# Nanobody substitutions against a TerB family protein

The target is a TerB family tellurite resistance protein from a Saprospiraceae bacterium.

Target sequence: MTQGFEALNDQEFGILKDAIAWITLIIANADGKIDERETEWAQKLTKIRSYNNPSFLNAFYEEVGKEFSDTLDGLMKNLPEDKNEATAMLSGKLEQVNAILPCLDNTVAYELYHSYKSFAKHVAKASGGFLGMMSISTEESLLMELPMIEPISIDEEE

Starting nanobody, numbered sequentially along the chain: QVQLVESGGGSVQAGGSLRLSCAASGYTDIIQSMGWFRQAPGKEREGVAALKTVGGSTYYADSVKGRFTVSLDNAKNTVYLQMNSLKPEDTALYYCAAEAVDVSYYDYGSDIIYWGQGTQVTVSA

Predicted complex (target, then binder):
């Protein structure tokens, strides 16, 4: 099992990995049509994070990257056409993370939770933001906060 | 670590054209956006044009739409600003900017904007 995730079985670890694809789609489909700019950036971001994080997150994103395109393609084929149904389905999938993160060491859970939030933000910025020259859409602004995932905190968090 | 070097500034008469270049070097994989800002004396710095390094989306300030074109050569990590139909109001110090994502492990979600030193554009009536 990948370093930092030794307490998990393969199914639990698979859920944490698949959450990256679920985050990608909940953002990319927020306006009712898949935004290919956001999914394209997400693929690049999984690679960047395989070498631009602490060692356990680098290893996590390396594992994510092995299946990311296939997982994303499979999800898109089964995504409801109605955006509200699609968002509800993806939110339900993301909620599974809430039972798993507390099983990790608290520092690992904290870092992964914030890695999810920053991943969502950067996916949303792939189609907007422009160095602060334009706003991100209202729908993406709400969803990138990942309200379906329970926050993880540590004593020194601000 | 990203370094930005601008070139192509100068003086031109109204109606003329200039092409600015900005070469990015260092750890450029993390750059999500590149673009141009400008600052005239006594004024606040304003955004001019920007693009996304993936997907090719662009943004233009209303004051330059139709006259300026931003483009990217990914192989050279160089962003260009083609400025046509220049007006005296375009006179400013032009800065290249690049937004890098995931710059620091200690500050997740931290984005840093790297700036060039600026190149002067002067448009005479």
């Amino acid at each position: 099992m990948t370093q930092g995730f030794e307490a998990l079985n393969d199914q639990e670890f698979g859920i944490l990995k698949d959450a990256i694809a679920w985050i990608t789609l909940i953002i990319a489909n927020a306006d009712g049509k898949i935004d290919e700019r956001e999914t394209e950036w997400a693929q690049k971001l999984t690679k960047i994070r395989s070498y631009n994080n602490p060692s356990f997150l680098n290893a996590f994103y390396e594992e994510v990257g092995k299946e990311f395109s296939d997982t994303l393609d499979g999800l898109m084929k089964n995504l409801p056409e109605d955006k509200n149904e699609a968002t509800a389905m993806l939110s339900g999938k993301l909620e599974q993370v809430n039972a798993i993160l507390p099983c990790l060491d608290n520092t690992v859970a904290y870092e992964l939770y914030h890695s999810y939030k920053s991943f969502a933000k950067h996916v949303a910025k792939a189609s907007g933001g422009f160095l602060g020259m334009m706003s991100i859409s209202t729908e993406e602004s709400l969803l990138m906060e990942l309200p379906m995932i329970e926050p993880i905190s540590i004593d020194e968090e601000e | 670590q990203v370094q930005l070097v601008e070139s192509g500034g100068g003086s031109v008469q109204a109606g003329g054209s200039l092409r600015l270049s900005c070469a990015a070097s260092g750890y450029t994989d993390i750059i999500q956006s590149m673009g141009w800002f400008r600052q005239a004396p006594g004024k606040e710095r304003e955004g001019v044009a920007a693009l996304k390094t993936v997907g090719g989306s662009t943004y233009y300030a209303d004051s330059v739409k139709g006259r300026f074109t931003v483009s990217l050569d990914n192989a050279k990590n160089t962003v260009y600003l083609q400025m046509n139909s220049l007006k005296p109001e375009d006179t400013a110090l032009y800065y290249c900017a690049a937004e890098a994502v995931d710059v620091s492990y200690y500050d997740y979600g931290s984005d840093i904007i790297y700036w060039g030193q600026g190149t002067q554009v002067t448009v005479s009536a």

Every structure and outcome here is a computed prediction, and nothing has been measured.

1. D102Q, in CDR3, ranks better than the starting nanobody and becomes the reference for the next round. The binder's Asp102 only grazes target His122, whereas Gln102 hydrogen bonds to target Ser118 and Lys121 and, through its backbone, to Arg49 and His122. The longer, neutral amide probably reaches polar partners that aspartate cannot.

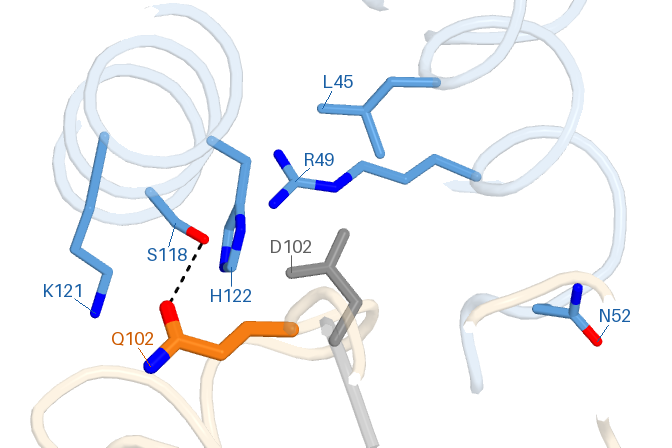
D102Q, with the old side chain in gray, the new one in orange and target residues, including Arg49, Ser118, Lys121 and His122, in blue. In every panel, a dashed line is a polar contact in that particular model; the description keeps to bonds found in a majority of the models.

2. A97T+E99A, both in CDR3, is a predicted loss and is dropped. Binder Thr97 adds contact with target Phe130, but Ala99 gives up the salt bridge from Glu99 to target Lys125. The missing charge is a plausible cause, though neither substitution is tested alone.

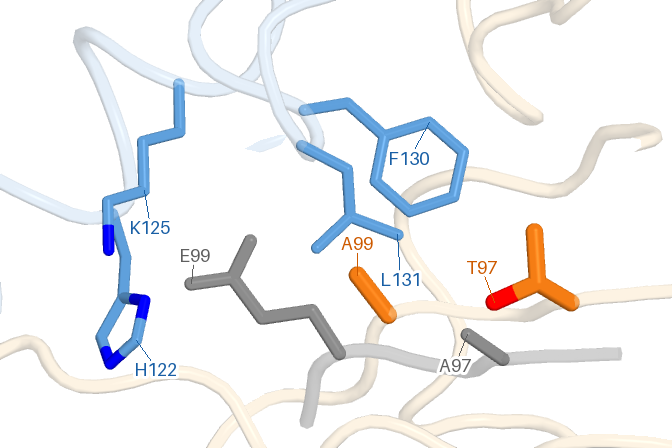
A97T+E99A beside target His122, Lys125, Phe130 and Leu131.

3. Q32M+M34F, in CDR1, scores below the reference and is set aside. Binder Met32 still lies against target Trp41 and Lys125 but loses glutamine's hydrogen bonds to His122, while binder Phe34 finds no lasting partner. This suggests that position 32 needs polarity as well as bulk, although the new ring at 34 may share the blame.

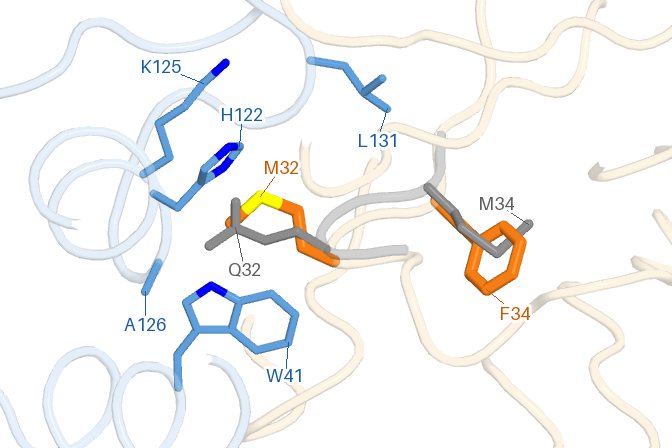
Q32M+M34F with target Trp41, His122, Lys125 and Leu131.

4. L51F+Y108F underperforms in silico, so the reference stands. In CDR3, Phe108 stays against target His114 and Ser115, but without the tyrosine hydroxyl the hydrogen bond to Ser115 disappears, as does contact with Ser118. In CDR2, position 51 is marginal to the interface with either residue. The hydroxyl may therefore matter, though a cost from Phe51 cannot be excluded.

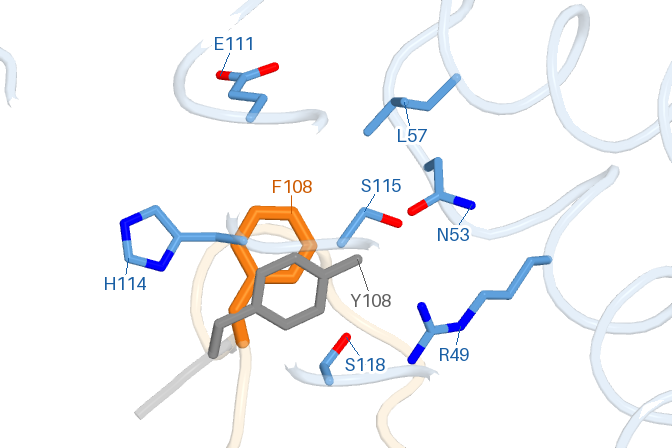
Y108F near target Glu111, His114, Ser115 and Ser118.

5. I30L+Y108G ranks far worse and is discarded. Leu30 in CDR1 settles against target Ile48, but binder Gly108 abandons the helical surface at target His114, Ser115 and Ser118. Removing the ring probably both uncovers that surface and loosens CDR3, which would fit a larger loss than in round 4.

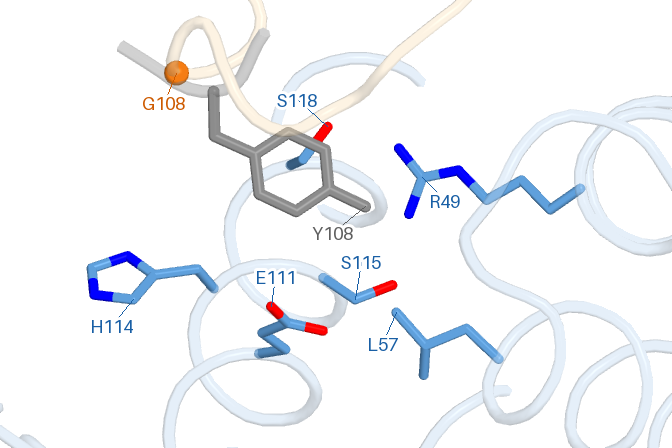
Y108G with target His114, Ser115 and Ser118 among the surrounding residues.

6. K52L+E99L, spanning CDR2 and CDR3, gives a predicted loss and is not kept. Binder Lys52 hydrogen bonds to the target backbone at Lys125 and Gly128; Leu52 loses these bonds and rests against target Arg37. Binder Leu99 meets target Phe130 and Leu131 but forfeits the Lys125 salt bridge. The nanobody also shifts on the target, suggesting that these polar links help position it.

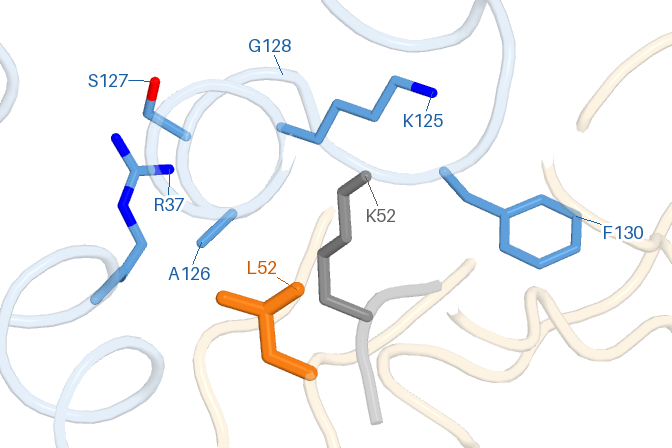
K52L beside target Arg37, Lys125, Ala126, Gly128 and Phe130.

7. D111N, in CDR3, scores far below the reference and is rejected. Binder Asp111 forms salt bridges with target Lys121 and Lys125, which Asn111 exchanges for a hydrogen bond to His122. Because this lone substitution removes the charge with little change in size, it strongly suggests that the lysines need an acidic partner here.

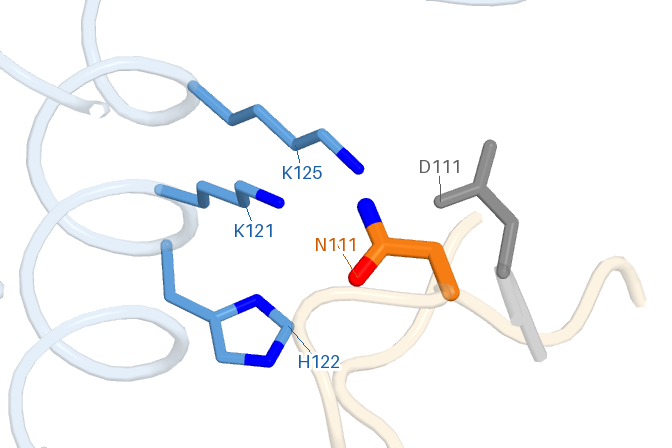
D111N with target Lys121, His122 and Lys125.

8. K52N+V103L outperforms the reference in silico and replaces it. The binder's Asn52 hydrogen bonds to the target backbone at Lys125 and Ala126, preserving the kind of link that leucine loses in round 6. In CDR3, Leu103 repeats valine's contact with the target's Asn52 and its backbone hydrogen bond to target Asn53. A compact amide may suit the helix end at target Ala126, but the gain belongs to the pair.

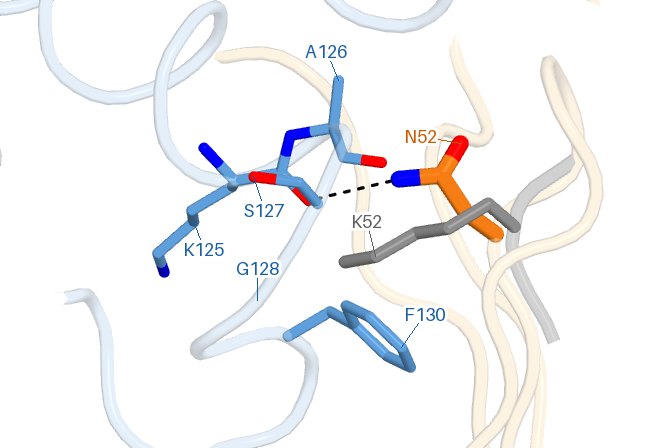
K52N alongside target Lys125, Ala126, Ser127, Gly128 and Phe130.

9. S110A, in CDR3, ranks about level with the reference, which is retained. Neither serine nor alanine makes persistent contact with the target, so this hydroxyl appears dispensable.

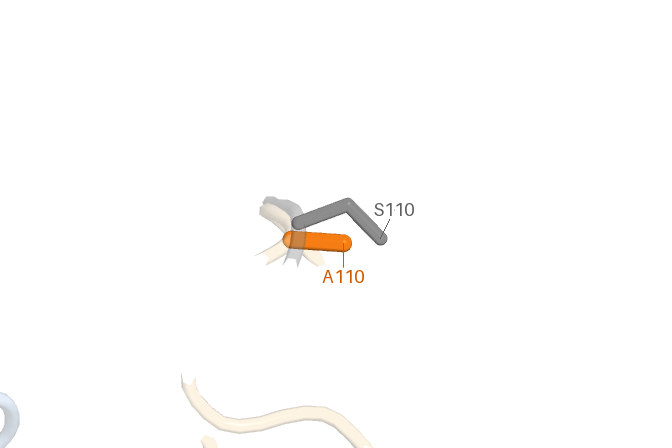
S110A, with no target residue close enough to be drawn.

10. Q32L+E99L brings a large predicted loss and is dropped. The nanobody can no longer be placed reliably on the target, so the leucines' contacts are unknown. In the reference, binder Gln32 hydrogen bonds to target His122 and binder Glu99 pairs with target Lys125. A leucine side chain can do neither, and the result may compound the losses of rounds 2, 3 and 6.

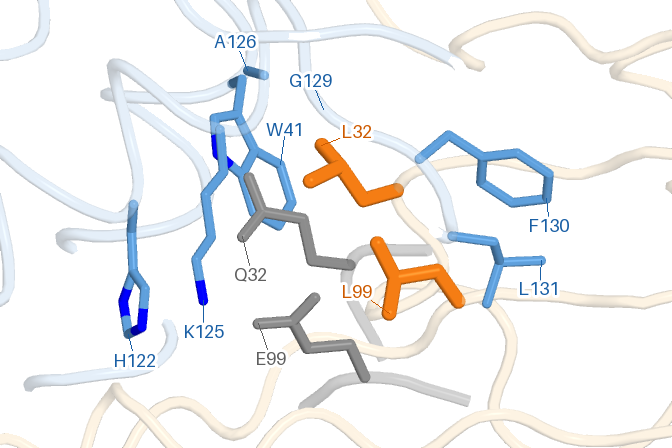
Q32L+E99L with target Trp41, His122, Lys125, Phe130 and Leu131.

11. Y59F, in CDR2, leaves the ranking essentially unchanged and is not adopted. Either ring lies against target Met133 and Met134. This nonpolar patch seems to use the aromatic surface and have little need of the hydroxyl.

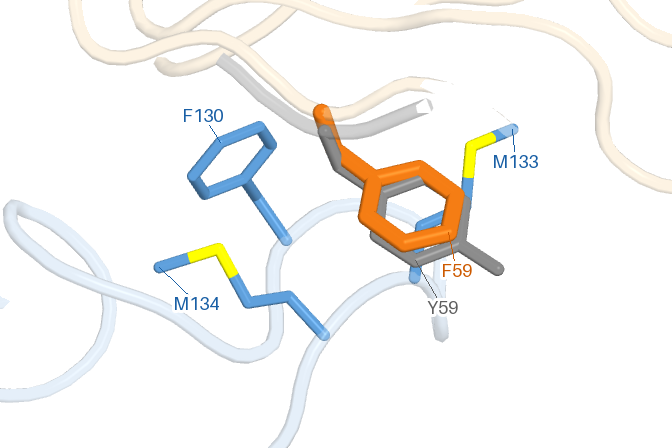
Y59F next to target Phe130, Met133 and Met134.

12. L103M, in CDR3, scores on a par with the reference, so Leu103 stays. Methionine keeps contact with target Asn52 and extends to Ile48 and Arg49, but the backbone hydrogen bond to target Asn53 goes. The added contact and the lost bond may roughly cancel.

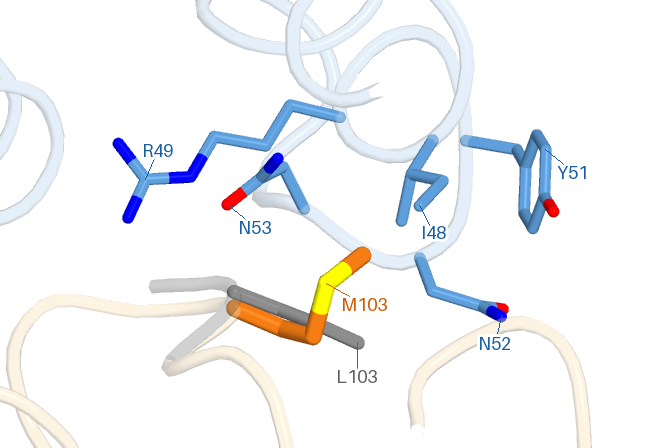
L103M among target Ile48, Arg49, Tyr51, Asn52 and Asn53.

13. G55L+S57T, both in CDR2, is a predicted gain and becomes the reference. Where binder Gly55 only brushes target Arg37, Leu55 spreads across Asp35, Arg37, Glu38, Ala126 and Ser127, and its backbone hydrogen bonds to Arg37. Binder Thr57 loses serine's hydrogen bonds to target Arg37 and Ala126. Leucine filling unused space is the likelier explanation, though no variant isolates it.

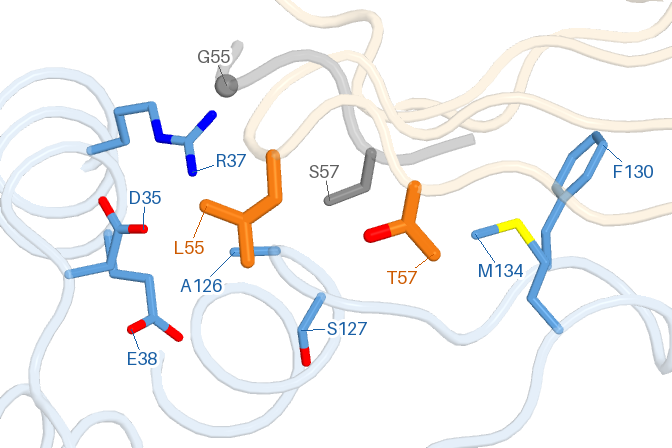
G55L+S57T with target Asp35, Arg37, Glu38, Ala126, Ser127 and Met134.

14. A50I, in CDR2, underperforms by a wide margin in silico and is rejected. Binder Ala50 already meets target Phe130, Met133 and Met134, and Ile50 loses Met134 despite being larger. Distant hydrogen bonds also go, including that from binder Gln32 to target His122. The branched side chain probably crowds a snug site and disturbs the wider fit.

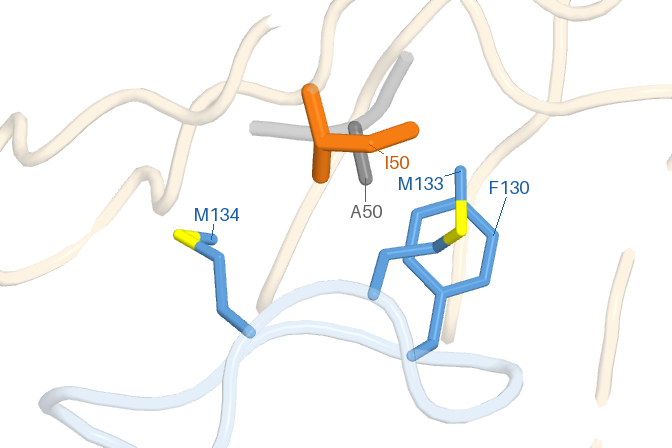
A50I beside target Phe130, Met133 and Met134.

15. G35F+V54M scores far below the reference and is not carried forward. Phe35 in CDR1 presses against target Phe130 and Leu131, while binder Ser33 loses its contact with Phe130. In CDR2, Met54 keeps valine's contact with target Trp41 but trades Arg37 and Ala126 for Lys44. Excess bulk at either position could be responsible.

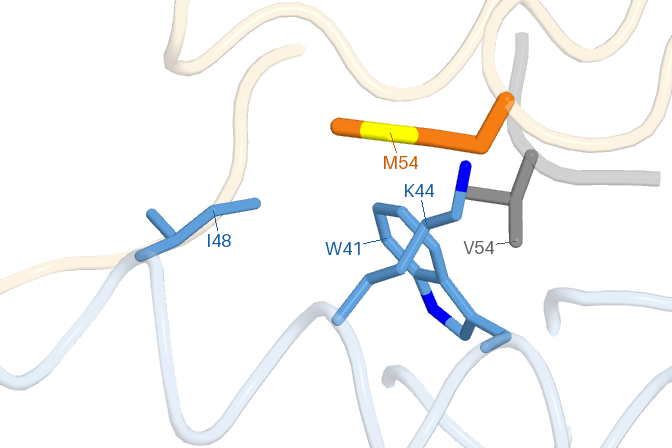
V54M, with the old binder laid onto the new pose, near target Trp41, Lys44 and Ile48.

16. N52Q+L55N, both in CDR2, ranks worse, and the reference holds. Binder Gln52 hydrogen bonds to the target backbone at Lys125 instead of Ala126. Binder Asn55 keeps its links to target Arg37 and bonds to the Ala126 backbone, but covers less of the surface that leucine occupies. Reduced coverage may explain the loss, as may the longer amide at 52.

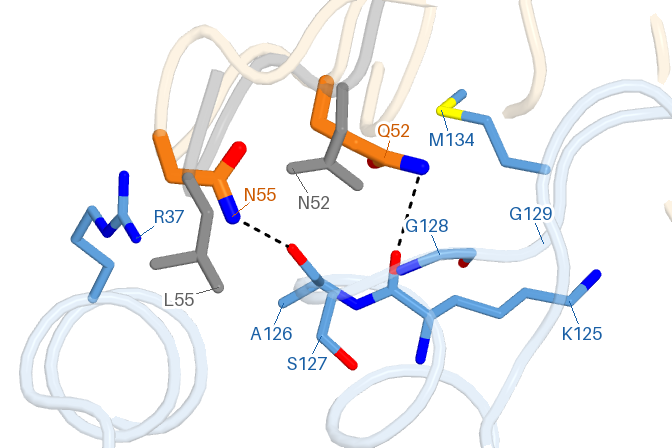
N52Q+L55N with target Arg37, Lys125, Ala126, Ser127 and Met134.

The best design overall is the reference from round 13, carrying K52N+G55L+S57T+D102Q+V103L. It ranks far better than the starting nanobody, and its interface is predicted with confidence.

Final sequence: QVQLVESGGGSVQAGGSLRLSCAASGYTDIIQSMGWFRQAPGKEREGVAALNTVLGTTYYADSVKGRFTVSLDNAKNTVYLQMNSLKPEDTALYYCAAEAVQLSYYDYGSDIIYWGQGTQVTVSA

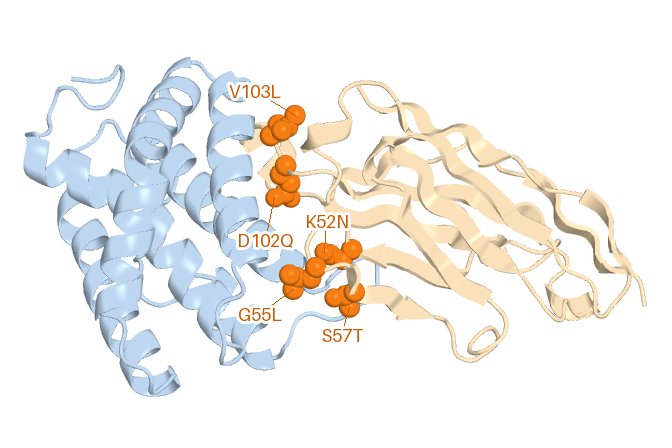
The whole final complex, with the target in pale blue, the binder in pale orange and side chains that differ from the start as orange spheres.

The predictions favor a binder that meets target Lys121 and Lys125 with negative charge, most clearly from Asp111 and probably also from Glu99. Along the same target helix they favor hydrogen bonding side chains: binder Gln102 toward Ser118 and Lys121 and, on evidence from paired substitutions, Gln32 toward His122, Tyr108 toward Ser115 and Asn52 toward the Ala126 backbone.

Nonpolar contact is favored where there is room for it. Binder Leu55 covers the surface between target Arg37 and Ala126, while the target loop from Phe130 to Met134 suits a small residue at binder position 50 and accepts either tyrosine or phenylalanine at 59. Binder positions 103 and 110 tolerate the conservative changes tried. The predictions argue against neutralizing the acidic residues, replacing the hydrogen bonding side chains above with nonpolar ones, and adding bulk at binder position 50 or at 35 and 54 together.